# Mutating a nanobody against the toxin RelE

The target is the addiction module toxin RelE from Coriobacteriia.

Target sequence: MPSVELRIADEFVEALAEVYSEHVLAGIEMALNSLKLFPESGSPRVRQSLIARYGEGLRQLVVSHFVIVYRYRSNTVDALALVYGPTIV

Starting nanobody, numbered sequentially: QLQLVESGGGLVQAGGSMRLSCAASGTGYFYLMGWHRQAPGKQRELVAKIGSERTEYDDSVKGRFTISRDNTKNTVYLQMNSLKVEDTAVYYCAAREILGGLRLYWGQGTQVTVSS

Here is the predicted structure of the unmutated complex.
């Protein structure tokens, strides 16, 4: 079986600098690692504002108050953004 | 593996200025967190953090120190102005590696000594 490739966008990494909670950071790491095994586990019900910004084919996972926005295609997970949930409109 | 290299420390007179740099190199995903310091006989304490849009400073350095980042060089800077004798410490850069167990990495430290 081909292994799933995980790529993490620079925007995602920059958002991590705003996450100071060790528990939340651990949850984000666990979620990213889980996507390497279960890349379609995230919800395809993504807010229209995120689709407008990042394109079609998005999925999301929730970790605490944060949302991991990613796309899975061609055996690759692109972790596109880490957004603070209360600011999503 | 992530490596952090600090530079810019040394001896400076009170009231003077100094700029510290921290360059990160390595494989994988990480983010630079900022600067801490450890004075003789004290525990390591936060000086400044930098995020994508926000900075945070310890109250004792607000208005005197400025943290900045150059993402193209993977480098964080600490501009220290109006230095005081109580700023004397070893200054450490910190970064966190993602997907590597969220390991917190420290630089080797650079000595800053402020003389009166």
């Amino acid at each position: 079986m081909p292994s799933v490739e995980l790529r993490i966008a620079d925007e995602f990494v920059e958002a991590l600098a705003e996450v100071y909670s060790e528990h939340v950071l651990a949850g984000i790491e666990m979620a990213l690692n889980s996507l390497k095994l279960f890349p379609e586990s995230g919800s395809p019900r993504v807010r229209q504002s995120l689709i407008a910004r990042y394109g079609e084919g998005l999925r999301q996972l929730v970790v605490s108050h944060f949302v991991i926005v990613y796309r899975y295609r061609s055996n690759t997970v692109d972790a596109l953004a880490l957004v603070y949930g209360p600011t999503i409109v | 593996q992530l490596q952090l290299v600090e530079s810019g420390g040394g001896l400076v007179q009170a009231g003077g200025s100094m700029r510290l740099s921290c360059a990160a190199s390595g494989t994988g995903y990480f983010y630079l967190m900022g600067w801490h310091r450890q004075a003789p006989g004290k525990q390591r304490e936060l000086v400044a953090k930098i995020g994508s849009e926000r900075t945070e400073y310890d109250d004792s350095v607000k208005g005197r120190f400025t943290i900045s980042r150059d993402n193209t060089k993977n480098t964080v800077y600490l501009q220290m102005n109006s230095l005081k004798v109580e700023d004397t410490a070893v200054y450490y850069c910190a970064a966190r590696e993602i997907l590597g167990g969220l390991r917190l990495y420290w630089g080797q430290g650079t000595q800053v000594t402020v003389s009166s």

All structures and binding effects described here are computed predictions, not laboratory measurements.

1. Q: Should I expect asparagine in place of the nanobody's Gly101 and tyrosine in place of its Leu102 to change binding? A: Yes, predicted binding worsens. Neither this CDR3 candidate nor the starting design docks reliably, so contacts cannot say why. The starting design remains the current lead.

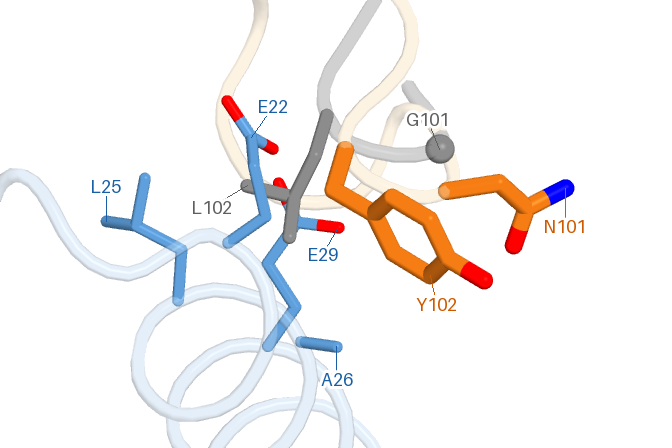
Asn101 and Tyr102 near target Leu25 and Glu29, with old side chains gray, new ones orange and target residues blue. Here and below, any dashes link polar atoms that lie close in one sampled model; a bond that most other predictions lack is treated as absent in the text.

2. Q: Does methionine in place of Gly51, with tyrosine in place of Leu102, make the binder stick better? A: No, modelled binding is worse. Pairing the CDR3 tyrosine with a CDR2 mutation still gives no dependable complex.

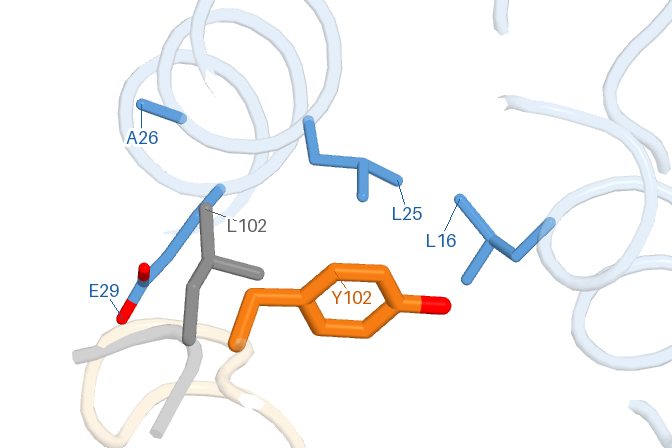
Tyr102 with target Leu16, Leu25 and Glu29.

3. Q: Do leucine in place of Ile50 and aspartate in place of Gly51 help? A: No, the candidate is predicted to bind worse. With these neighbouring CDR2 mutations, its position on the target stays uncertain.

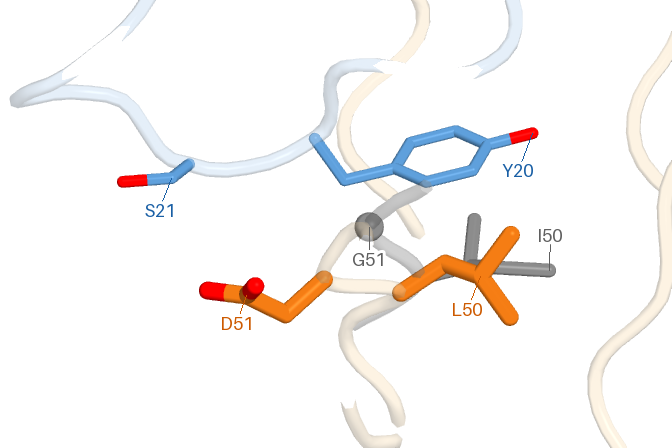
Leu50 and Asp51 with target Tyr20 and Ser21.

4. Q: How do proline in place of Arg54 and aspartate in place of Gly101 alter recognition? A: Predicted recognition worsens. CDR2 loses a positive charge and CDR3 gains a negative one, but there is no trustworthy interface in which to judge either.

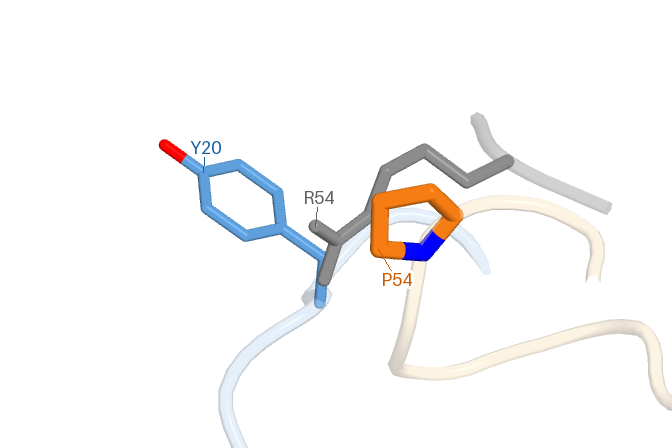
Pro54 with target Tyr20.

5. Q: What happens to affinity with threonine in place of Tyr29 and phenylalanine in place of Arg54? A: Predicted affinity falls. Removing an aromatic ring from CDR1 and adding one to CDR2 leaves the docking unresolved.

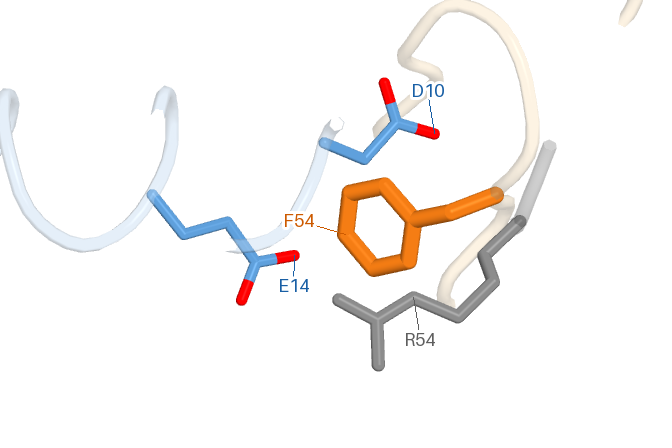
Phe54 with target Asp10 and Glu14.

6. Q: With leucine in place of Gly51 and phenylalanine in place of Leu102, does the binder attach better? A: No, it is expected to attach less well. Extra hydrophobic bulk in CDR2 and CDR3 produces no settled binding mode.

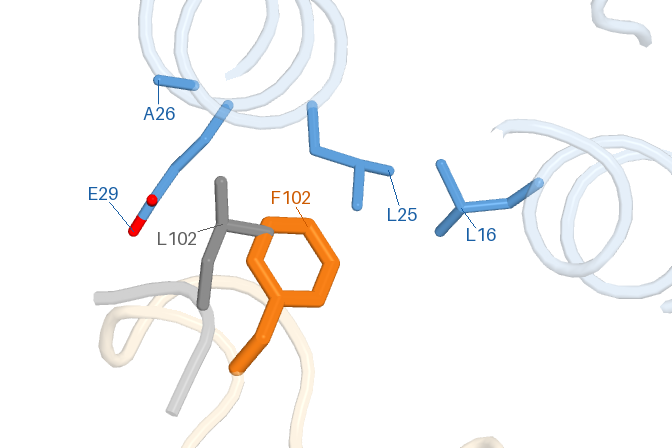
Phe102 with target Leu16, Leu25 and Glu29.

7. Q: Should phenylalanine in place of both Tyr31 and Leu102 leave binding intact, or change it? A: Change it for the worse, by prediction. This CDR1 and CDR3 pair offers no reliable contacts to interpret, and the starting design is still the current lead.

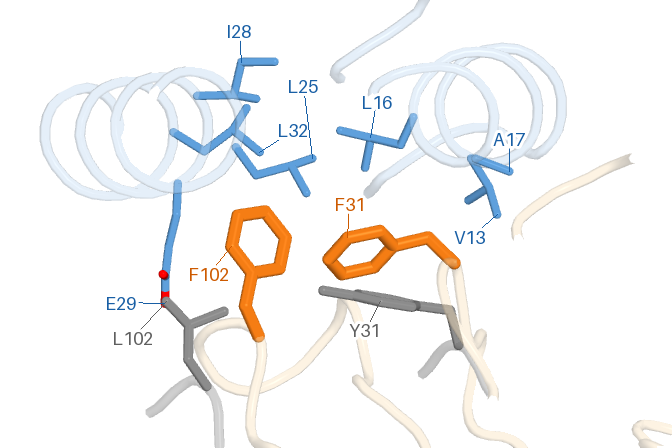
Phe31 and Phe102 with target Val13, Leu16, Leu25 and Ile28.

8. Q: Does alanine in place of Gly51, with arginine in place of Glu53, make the binder stick better? A: Yes, predicted binding improves greatly, and a well-defined complex appears. In CDR2, Ala51 grazes target Val13, Glu14 and Ala17, while Arg53 makes a backbone hydrogen bond with that glutamate. Alanine may steady the loop, and arginine may suit the acidic helix better than glutamate, though their effects are not separated. This becomes the current lead.

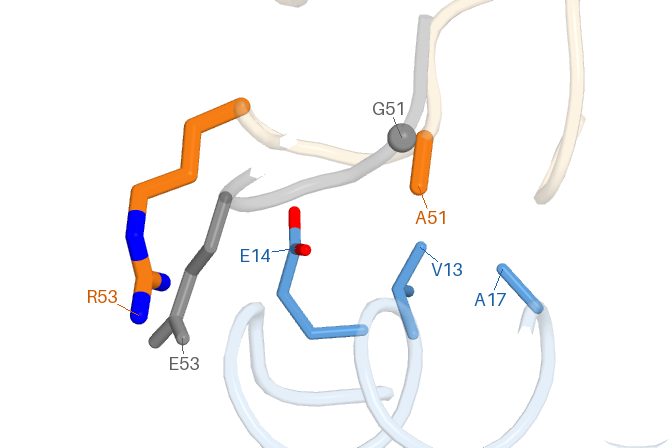
Ala51 and Arg53 with target Val13, Glu14 and Ala17.

9. Q: Do glutamate in place of Arg53 and phenylalanine in place of Leu102 improve binding? A: No, computed binding drops. Glu53 keeps the backbone bond to target Glu14. Phe102 reaches target Leu16 and Ile28 but leaves Ala26, and CDR1 contacts shift. Charge repulsion or the bulky ring could be responsible. The complex stays well defined, so docking does not require Arg53.

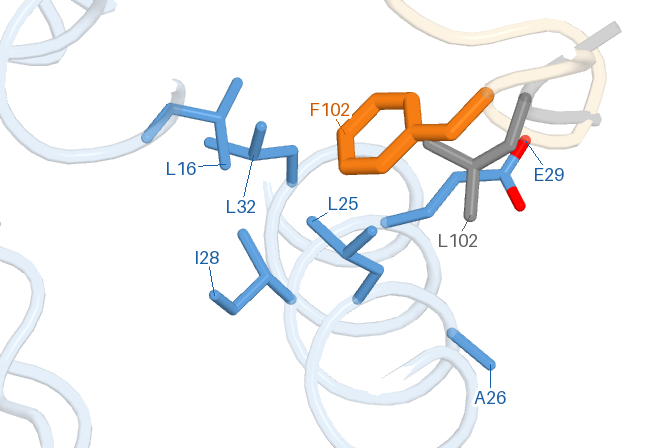
Phe102 with target Leu16, Leu25, Ile28 and Glu29.

10. Q: How do leucine in place of Ala51 and lysine in place of Arg54 alter recognition? A: Modelled recognition worsens sharply, and the docking becomes uncertain. In the current lead, Arg54 forms a salt bridge with target Glu18 and a backbone hydrogen bond with Glu14. Lysine keeps the charge but may miss that geometry, while leucine may be too large for alanine's place against the helix.

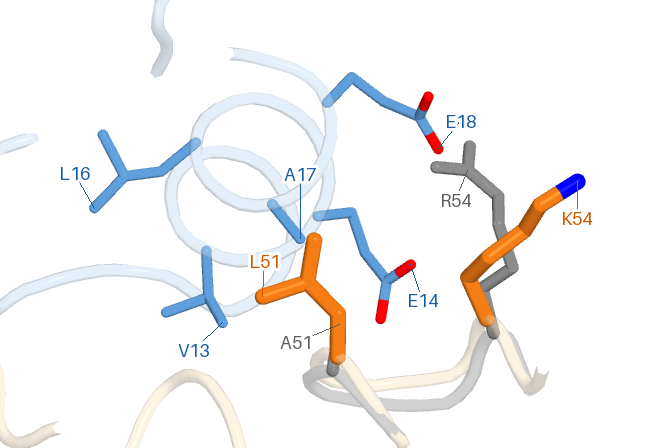
Leu51 and Lys54 with target Val13, Glu14, Ala17 and Glu18.

11. Q: What happens to affinity with asparagine in place of Leu99 and histidine in place of Gly101? A: Predicted affinity falls steeply, leaving no dependable complex. In CDR3, Leu99 rests against target Leu6, Ile8 and Leu32, a greasy patch that probably suits polar asparagine poorly. Histidine might also disturb Gly101's backbone hydrogen bond to target Glu29.

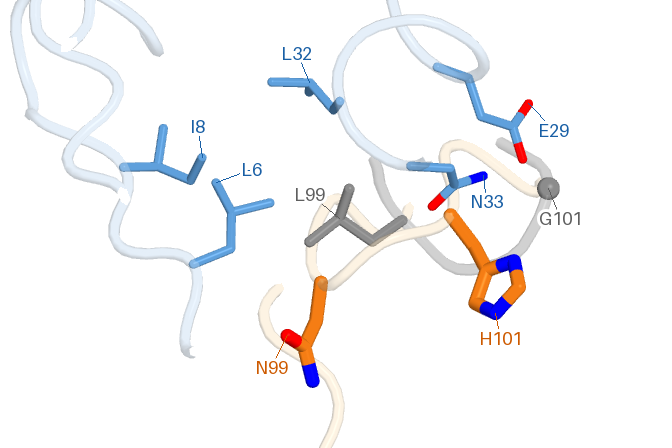
Asn99 and His101 with target Leu6, Ile8, Glu29 and Leu32.

12. Q: Should I expect glycine in place of Ser52 to leave binding intact, or change it? A: Change it for the better, by prediction. Ser52 hydrogen-bonds to target Asp10 and Glu14 and nestles against both and Val13, whereas glycine only brushes them. Binder Tyr31 gains contact with target Val13, but binder Leu32 loses target Ala17 and Arg54 loses its backbone bond. These contacts do not explain the gain, though glycine may let CDR2 relax. This is the new current lead.

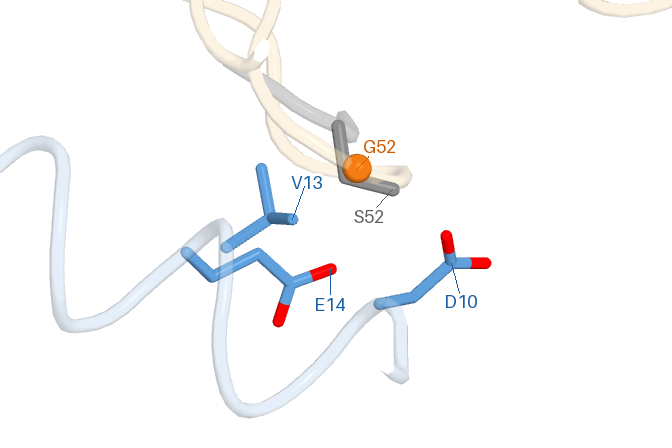
Gly52 with target Asp10, Val13 and Glu14.

13. Q: Does asparagine in place of Arg96, with isoleucine in place of Leu102, make the binder stick better? A: Yes, predicted binding improves. Arg96's salt bridge to target Glu22 disappears, and Asn96 finds no lasting partner. Ile102 keeps leucine's contacts with target Leu25 and Ala26 and adds Glu29. Elsewhere, binder Leu32 regains target Ala17, and binder Tyr29 takes over from Tyr31 against target Val13. Better packing may outweigh the lost bridge, but neither mutation is tested alone. Both join the current lead.

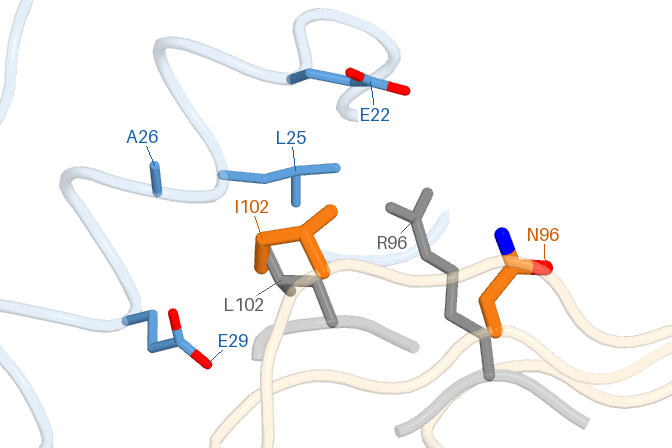
Asn96 and Ile102 with target Glu22, Leu25, Ala26 and Glu29.

14. Q: Does tryptophan in place of the binder's Leu32 help? A: No, it is predicted to bind far worse. This CDR1 leucine sits against target Ala17, and with tryptophan the nanobody no longer docks reliably. The large indole ring probably lacks room beside the helix.

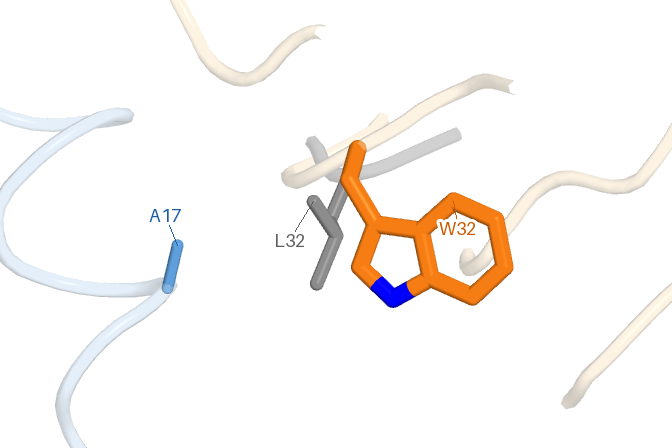
Binder Trp32 with target Ala17.

15. Q: How do isoleucine in place of Tyr29 and lysine in place of Gly101 alter recognition? A: Predicted recognition worsens. Ile29 keeps target Ile8 but trades Val13 for Leu6. Lys101 gains a salt bridge to target Glu29, yet the backbone bonds from binder residues 99 to 101 to that glutamate vanish, and Ile102 leaves target Leu25. Those losses may outweigh the bridge and new contacts from binder Ile98 and Leu99.

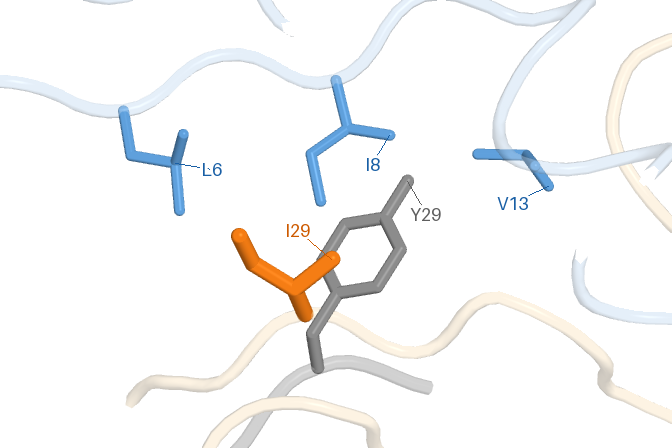
Ile29 with target Leu6, Ile8 and Val13.

16. Q: What happens to affinity with arginine in place of Glu56 and aspartate in place of Ile102? A: Predicted affinity plunges, and no clear binding mode remains. CDR2's Glu56 lies near the like-charged target Glu18, so arginine looks reasonable. Aspartate, however, puts a negative charge where isoleucine meets target Leu25, Ala26 and Glu29. That is the likelier cause, although the pair cannot prove it.

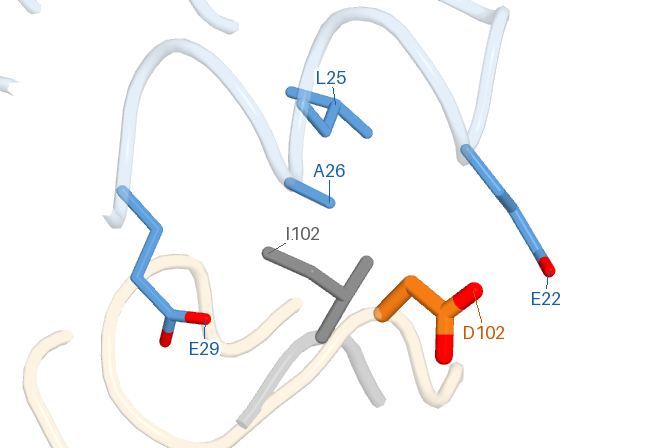
Asp102 with target Glu22, Leu25, Ala26 and Glu29.

17. Q: With glycine in place of both Ala51 and Arg53, does the binder attach better? A: No, it is expected to attach far less well, with no reliable placement. The mutations remove Ala51's methyl beside the target helix and the Arg53 side chain that lies against target Asp10. Three consecutive glycines may also leave CDR2 too floppy.

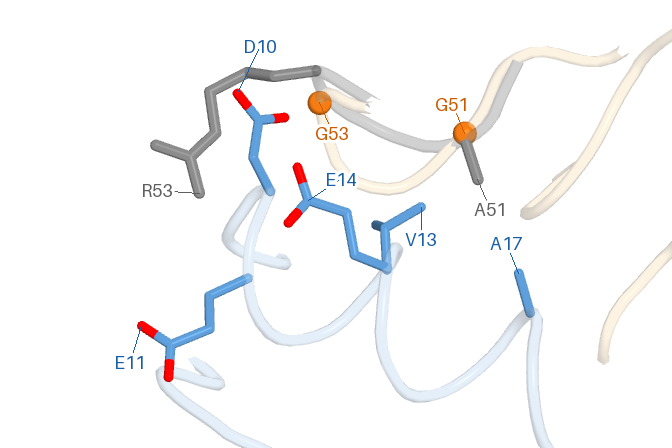
Gly51 and Gly53 with target Asp10, Val13, Glu14 and Ala17.

The best design is candidate 13, carrying Ala51, Gly52, Arg53, Asn96 and Ile102. It has a confidently modelled interface and is predicted to bind far better than the start.

Its sequence: QLQLVESGGGLVQAGGSMRLSCAASGTGYFYLMGWHRQAPGKQRELVAKIAGRRTEYDDSVKGRFTISRDNTKNTVYLQMNSLKVEDTAVYYCAANEILGGIRLYWGQGTQVTVSS

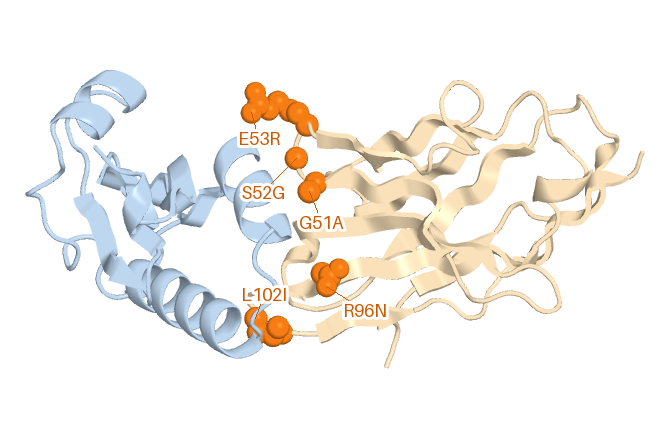
The final complex, with the target pale blue, the binder pale orange and side chains that differ from the start as orange spheres.

The predictions favor a binder that covers RelE's hydrophobic patches and gives the nearby acidic residues polar partners. In CDR3, that means aliphatic side chains: Ile98 against target Leu16, Leu99 against target Leu6 and Leu32, and Ile102 against target Leu25 and Ala26. Binder Leu99, Gly100 and Gly101 hold target Glu29 through backbone hydrogen bonds. In CDR1, aromatic Tyr29 covers target Ile8 and Val13, while binder Tyr31 and Leu32 meet target Ala17.

In CDR2, the predictions favor small residues followed by positive ones: Ala51, Gly52, then Arg53 and Arg54 facing target Asp10, Glu14 and Glu18. Every reliably docked candidate has alanine at position 51.

The clearest thing to avoid is tryptophan at binder position 32. Paired mutations also caution against bulk at 51, an all-glycine stretch from 51 to 53, polar residues at 99, aromatic or acidic residues at 102, and replacing Gly101, even for a new salt bridge.